# Nanobody substitutions against a bacterial GIY-YIG domain-containing protein

A surface rich in charged side chains is difficult to bind, because each polar group that gives up water needs a well-placed partner in return. This site on a bacterial GIY-YIG domain-containing protein posed that problem, mixing acidic and basic residues with a few hydrophobic ones.

Target sequence: MATKRNSRRFSVYVIELDRKVLEENKFREANPEHKPEKPCVYVGMTSRSPEKRFEQHLSGYKASKYPKRYGVRLRPRLFTRYNPMTYEEAQRQERHLAEKLRKRGYAVWQK

Starting nanobody: DVQLQASGGGSVQAGGSLRLSCVASQNLSNFYNMGWYRQVPGSQRERVALISSDGEYYIGSVEGRFTISRDNAKNSIYLQMNNLKPEDSAVYYCRAVNELMYWGQGTQVTVSS

Folding the sequences together gives this model.
């Protein structure tokens, strides 16, 4: 009971996307402040390891469109310091990390 | 329809080399990315290497030993595998992705100690 609320088994993660994702209108429209030299990324959270979640995306299992099609690698330096977290912490961190990366000029897609 | 034909597997002693080839039935520019996966019996396929429009990417256990490459004129991708180890033994599959996901048939790599 208390262990689920305090369970620190959730992770945020960042997947780099192939720049061909910029050919997707909805992705570009979500990122009007993208600096061309900065990566395109997907930000998510998971109760699995980030590596296992990345492979789920690539294989199409419960996958989001952009990481499925365009995912090329994890960017651990952008996220490992936050993990692990509770569910609620990971939800907040997912939003904050996406916002932070956009402010740094990244093109970002999130759930 | 897209077809992928993988070849180049075989048996080799530890420390040896093999080169895998995967020929696509259409231009490689038609795919978002392509890659090599491997599978041992009883396990899920694991990604080994991926090549996209902006680079080549590897899992840590093969980095520095394996090289993925492409030859657009031959509609082919390759996996050069050097300094092979027994734990690299697996069936290797090539994969290509556009609106759909396509897999080649496997090619067996066996590395003896």
């Amino acid at each position: 009971m208390a262990t689920k609320r305090n369970s620190r088994r959730f992770s945020v993660y960042v997947i780099e996307l192939d720049r061909k994702v910029l050919e997707e209108n909805k992705f570009r429209e979500a990122n009007p402040e993208h600096k061309p030299e900065k990566p395109c990324v997907y930000v998510g959270m998971t109760s699995r390891s980030p590596e296992k979640r990345f492979e789920q995306h690539l294989s199409g299992y419960k996958a989001s469109k952009y990481p499925k099609r365009y995912g090329v690698r994890l960017r651990p330096r952008l996220f490992t310091r936050y993990n692990p977290m509770t569910y609620e912490e990971a939800q907040r961190q997912e939003r904050h990390l996406a916002e932070k990366l956009r402010k740094r000029g990244y093109a970002v897609w999130q759930k | 329809d897209v077809q992928l034909q993988a070849s180049g597997g075989g048996s080799v002693q530890a420390g040896g080399s093999l080169r895998l080839s995967c020929v696509a039935s259409q231009n490689l520019s038609n795919f978002y990315n392509m890659g090599w996966y491997r599978q041992v019996p009883g396990s899920q396929r694991e990604r080994v290497a991926l090549i996209s429009s902006d680079g080549e990417y590897y899992i840590g256990s093969v980095e520095g030993r394996f090289t993925i490459s492409r030859d657009n004129a031959k509609n082919s991708i390759y996996l050069q595998m050097n300094n092979l180890k027994p734990e690299d033994s697996a069936v290797y599959y090539c994969r290509a992705v556009n609106e759909l996901m396509y897999w080649g048939q496997g090619t067996q790599v066996t590395v003896s100690s």

No binder here was made or tested; all structures and binding effects were predicted. Each variant was built on and compared with the baseline, meaning the best design up to that point.

Variant 1. Predicted affinity after N33H+M101S stood far above that of the starting design. In CDR1, Asn33 had hydrogen-bonded to the backbone of target Arg69, whereas His33 bonded to the backbone of Lys68 and rested against target Leu58. In CDR3, Met101 had lain against target Ser59, which the smaller Ser101 only grazed. Binder Tyr37 also gained contact with target Glu55, and binder Arg95 formed a salt bridge to it. Histidine may have suited this spot by offering both a polar group and a flat ring, but neither substitution was tried alone. The pair became the baseline.

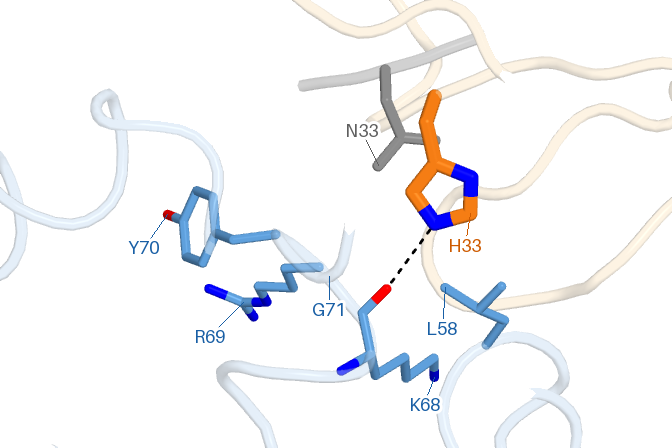
N33H is shown near target Leu58, Lys68 and Arg69, with the old side chain gray, the new one orange and target residues blue. Each close-up shows one of several predicted models, with close polar atoms joined by dashes; the text goes by what most predictions agree on, which may be fewer bonds.

Variant 2. N98G was predicted to stabilize binding. This CDR3 position made only glancing contact with target Lys68 before and after, so the contacts did not explain the gain. Glycine allows backbone angles that other residues disfavor and may have eased the loop's fit. The substitution was carried forward.

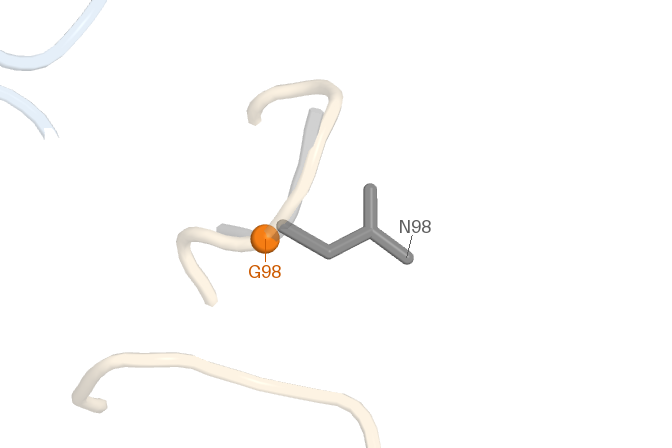
N98G is shown with no target residue close enough to be drawn.

Variant 3. Predicted affinity for the G55N variant went up. Gly55 in CDR2 had no consistent contact, while Asn55 hydrogen-bonded to target Asp18, a loop residue whose carboxylate is a natural partner for an amide donor. Framework Arg47 gained bonds to the backbone of target Gly71 and Val72, and binder Ser53 gained one to target Lys20. In exchange, binder Tyr37 left target Glu55 and Arg47 left target Phe54. The benefit could have come from the direct bond, the wider rearrangement or both. Asn55 joined the baseline.

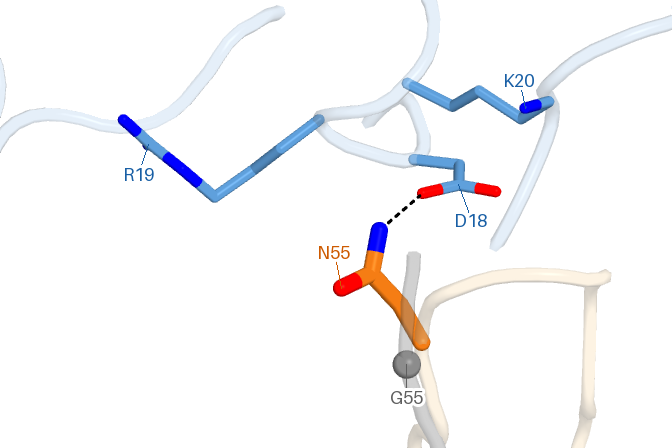
G55N is shown near target Asp18, Arg19 and Lys20, with the old binder laid onto the new pose.

Variant 4. With Y32D, the binder was predicted to hold the target far more loosely. Tyr32 in CDR1 had both hydrogen-bonded to target Arg69 and lain against it. The aspartate variant could not be placed reliably, leaving its contacts unknown. Although an acid might seem a good match for arginine, this short side chain probably could not replace the ring's broad surface. The baseline kept Tyr32.

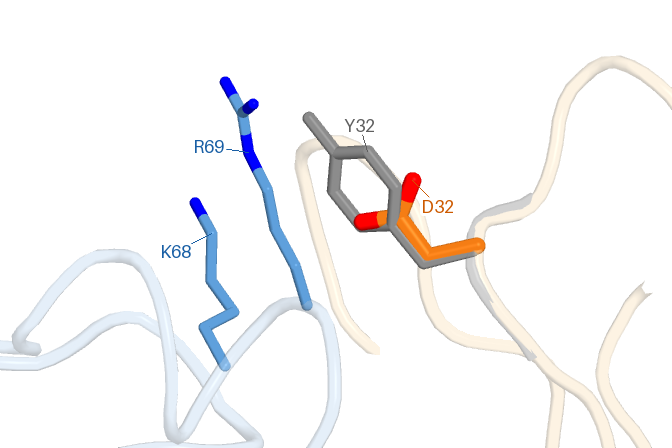
Y32D is shown near target Lys68 and Arg69, with the variant laid onto the earlier design's pose.

Variant 5. Modelling Y57Q suggested much poorer binding. Tyr57 in CDR2 had fitted against target Asp18 and Val72 while hydrogen-bonding to Asp18 and the backbone of Arg19. Gln57 contacted only target Arg73. Binder Arg47 traded its backbone bonds for contacts with target Phe54, Glu55 and Leu58, and binder Ser53 lost its bond to target Lys20. A flexible amide apparently could not reproduce a rigid ring tipped with a hydroxyl, and the substitution was dropped.

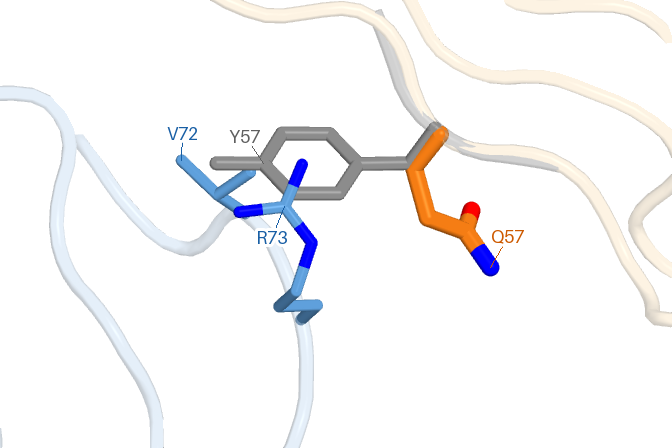
Y57Q is shown near target Val72 and Arg73, with the old binder laid onto the new pose.

Variant 6. Once I59V was made, the binder was expected to grip more loosely than the baseline. Ile59 in CDR2 had brushed target Arg73, and valine, one carbon smaller, kept no lasting contact. Binder Arg47 lost its bond to the backbone of target Gly71, although binder Asp54 gained packing against target Lys20. Isoleucine may have helped support this edge of the interface, and it was retained.

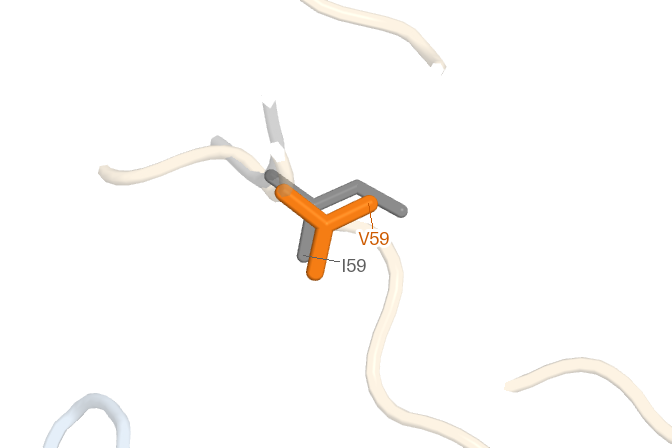
I59V is shown with no target residue near enough to appear.

Variant 7. Computed affinity after H33R+N55S stood far below that of the baseline. In CDR1, Arg33 bonded to the backbone of target Lys68, Arg69 and Gly71, where histidine had bonded only to Lys68. In CDR2, the shorter Ser55 lost the hydrogen bond to target Asp18. Binder Arg47 also lost its backbone bonds, and binder Asp54 its salt bridge to target Lys20, while new packing appeared at target Phe54 and Val72. The losses seemingly outweighed the gains, but the cost could not be assigned to either substitution. Neither was kept.

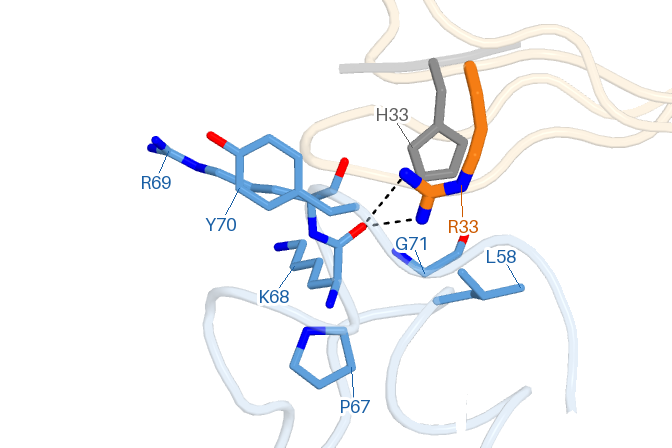
H33R is shown beside target Leu58 and the stretch from Pro67 to Gly71.

Variant 8. V97T was predicted to be strongly destabilizing for binding. Both side chains at this CDR3 position only skimmed target Leu58 and Lys68, and the sole contact change was added packing between binder Asn55 and target Asp18, which did not explain the result. Threonine swaps a methyl for a hydroxyl, which may have been poorly accommodated there. Val97 stayed.

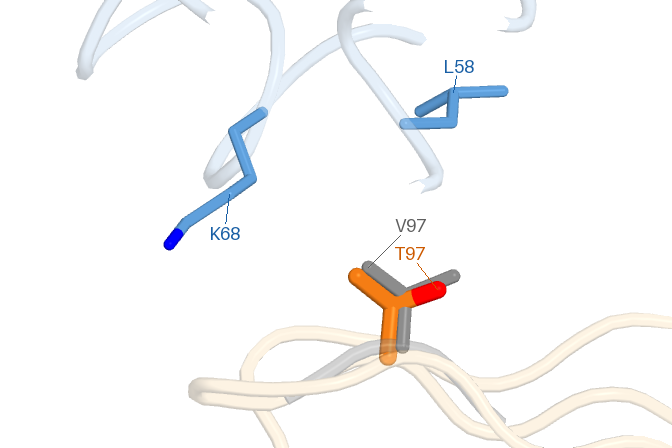
V97T is shown beside target Leu58 and Lys68.

Variant 9. Predicted affinity for the D54E variant stayed about the same. Asp54 in CDR2 had formed a salt bridge with target Lys20 while sitting near the like charge of target Glu23. The longer Glu54 remained near Glu23 but lost the bridge, and binder Ser53 lost its bond to Lys20. These lysine contacts may have been worth little, as is common when water competes for polar groups. The baseline was unchanged.

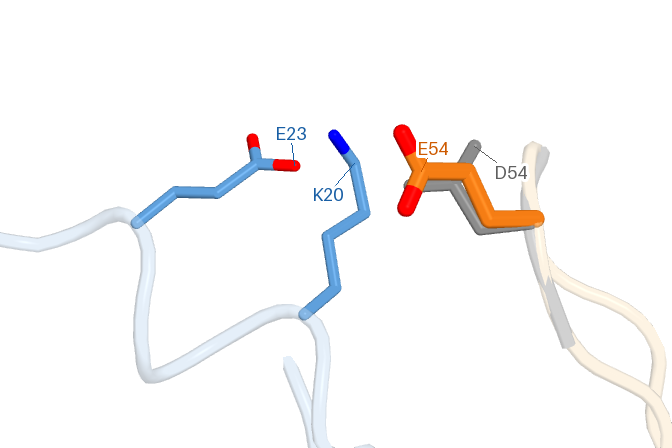
D54E is shown beside target Lys20 and Glu23.

Variant 10. With I59A+V97T, the modelled binder held the target more loosely. Ala59 in CDR2 gave up the faint contact with target Arg73, while Thr97 in CDR3 stayed at the margin of target Leu58 and Lys68. The direction matched the earlier results at both positions, yet the penalty was smaller than for V97T alone, a difference the contacts left unexplained. Both substitutions were set aside.

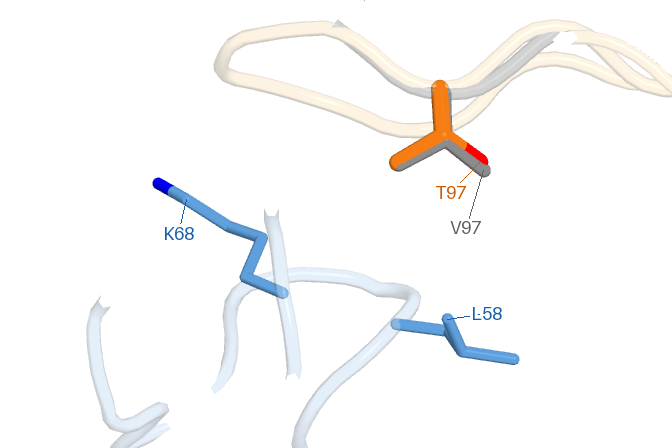
V97T, from the I59A+V97T variant, is shown with target Leu58 and Lys68.

Variant 11. Modelling Y32E+S101G suggested far poorer binding. In the baseline, binder Tyr32 had engaged target Arg69, and Ser101 in CDR3 had lightly touched target Leu58 and Ser59. No dependable arrangement of the variant complex emerged. The resemblance to Y32D pointed to loss of the ring, although a contribution from Gly101 could not be excluded. Neither was carried forward.

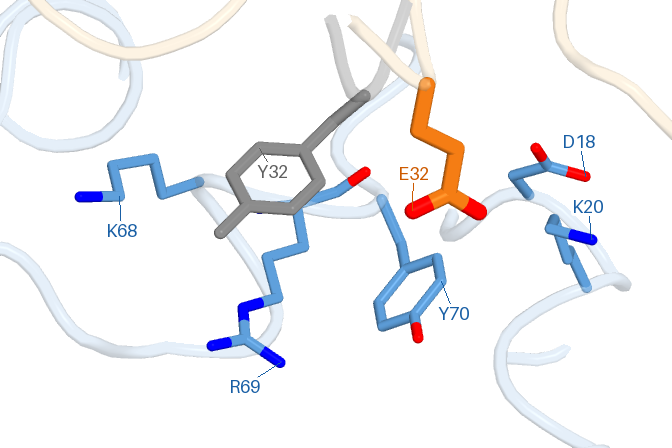
Y32E is shown near target Asp18, Lys20, Lys68, Arg69 and Tyr70, with the variant laid onto the earlier design's pose.

Variant 12. Once S101K was made, the predicted grip was far looser than the baseline's. Lysine pressed against target Ser59, which serine had hardly reached from CDR3. Binder Arg47 gained a salt bridge to target Glu55 and lost its bond to the backbone of Gly71. The added length or positive charge may have disturbed the binder's seating, though the contacts did not establish why the penalty was so large. Ser101 remained.

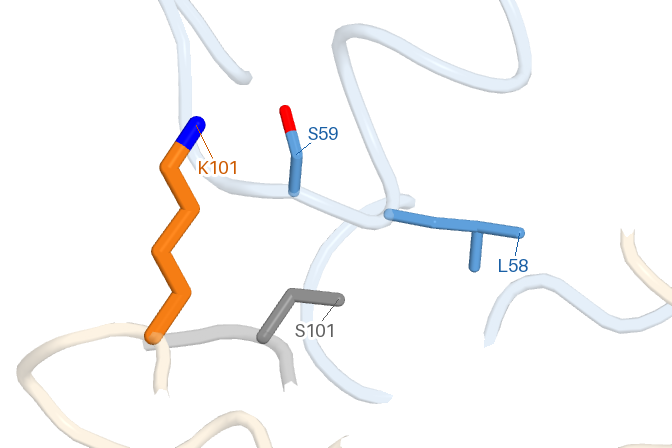
S101K is shown beside target Leu58 and Ser59.

Variant 13. Predicted affinity after Y32F stood roughly level with that of the baseline. Phe32 lost the hydrogen bond to target Arg69 but still lay against it. Set beside Y32D, this suggested that the ring mattered much more than the hydroxyl at this CDR1 position, consistent with the tendency of aromatic faces to pair with arginine. Tyr32 stayed in the baseline.

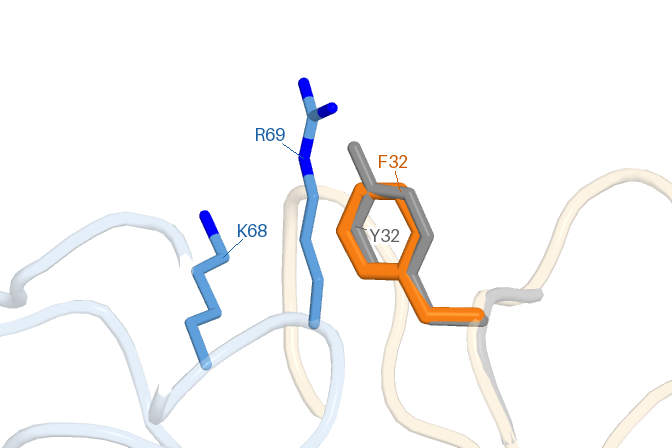
Y32F is shown beside target Lys68 and Arg69.

Variant 14. Y32Q+S52N was computed to be strongly destabilizing for binding. It replaced both the CDR1 ring against target Arg69 and a CDR2 serine that had hydrogen-bonded to target Asp18. The resulting placement was too uncertain for contacts to be read. Because glutamine is neutral, the outcome fitted a need for the ring beyond any intolerance of acids, but S52N could also have been responsible. The pair was not adopted.

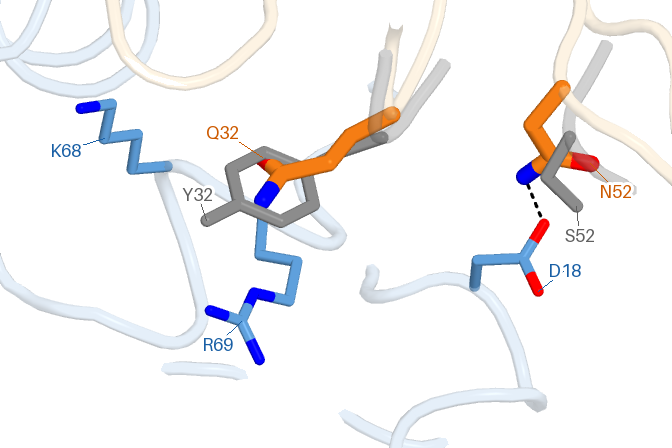
Y32Q+S52N is shown with target Asp18, Lys68 and Arg69.

Variant 15. Predicted affinity for the Y57W variant went down sharply. Like glutamine at this CDR2 position, tryptophan settled against target Arg73 and abandoned tyrosine's contacts with target Asp18, Arg19 and Val72. Binder Arg47 again lost its backbone bonds and binder Ser53 its bond to target Lys20, while contacts appeared at target Glu55 and Leu58. Aromatic character alone seemed insufficient here, where tyrosine's shape and hydroxyl probably both mattered. Tyr57 was kept.

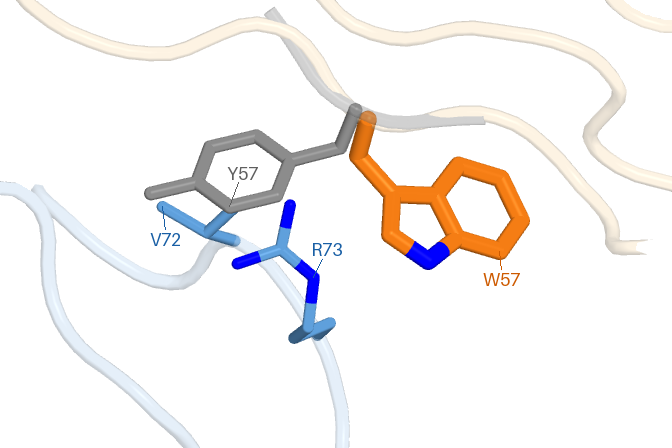
Y57W is shown near target Val72 and Arg73, with the old binder laid onto the new pose.

Variant 16. With H33K, the binder was predicted to hold the target more loosely. Lys33 in CDR1 kept histidine's bond to the backbone of target Lys68, added bonds to that of Arg69 and Gly71, and leaned on target Leu58. Binder Tyr37 regained target Glu55, but binder Arg47 left the backbone of target Gly71 and Val72 for a salt bridge with Glu51. The Arg33 variant had lost the same bonds, suggesting that a long cation here competed with Arg47 for the Gly71 region. His33 was retained.

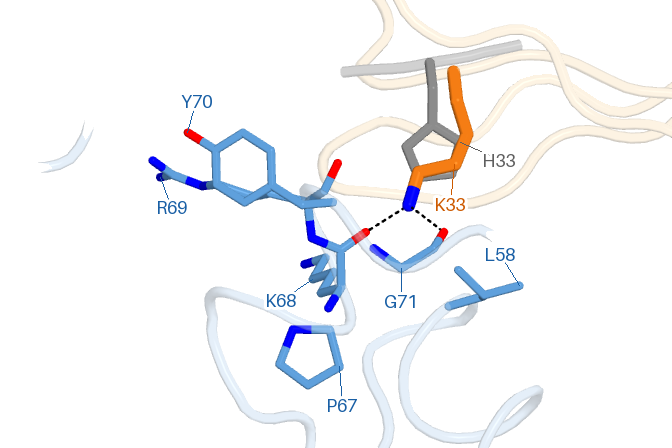
H33K is shown beside target Leu58 and the stretch from Pro67 to Gly71.

The best design overall was variant 3, which carried N33H+G55N+N98G+M101S. It was predicted to bind far better than the start, and its interface was modelled with confidence.

Final nanobody: DVQLQASGGGSVQAGGSLRLSCVASQNLSNFYHMGWYRQVPGSQRERVALISSDNEYYIGSVEGRFTISRDNAKNSIYLQMNNLKPEDSAVYYCRAVGELSYWGQGTQVTVSS

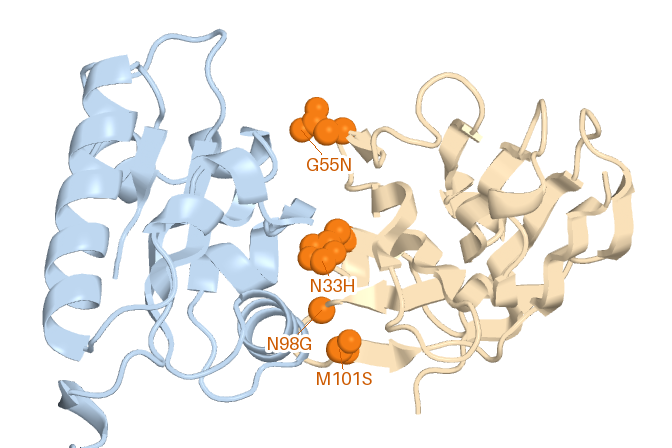
The whole final complex is shown with the target pale blue, the binder pale orange and the side chains that differ from the start as orange spheres.

Taken together, the predictions favored a binder that surrounded target Asp18 with neutral hydrogen-bond donors, supplied by Ser52, Asn55 and Tyr57. They also favored bonds to the target's backbone, from His33 to Lys68, from Tyr57 to Arg19 and from Arg47 to Gly71 and Val72. Binder Arg95 and Glu99 added salt bridges to target Glu55 and Lys68, respectively, and the backbone of binder Tyr58 bonded to target Arg73, although these three positions and Arg47 were never varied.

On the binder, position 32 appeared to need an aromatic ring, with tyrosine and phenylalanine about equal, while position 57 favored tyrosine over both replacements. Position 54 accepted either acid. Ile59, Val97 and Gly98 were preferred despite scant target contact, as was serine over lysine at 101. The predictions argued against nonaromatic polar residues at 32, long cations at 33, shorter side chains at 59 and threonine at 97, and against adding contacts that came at the expense of Arg47's hold on the target backbone.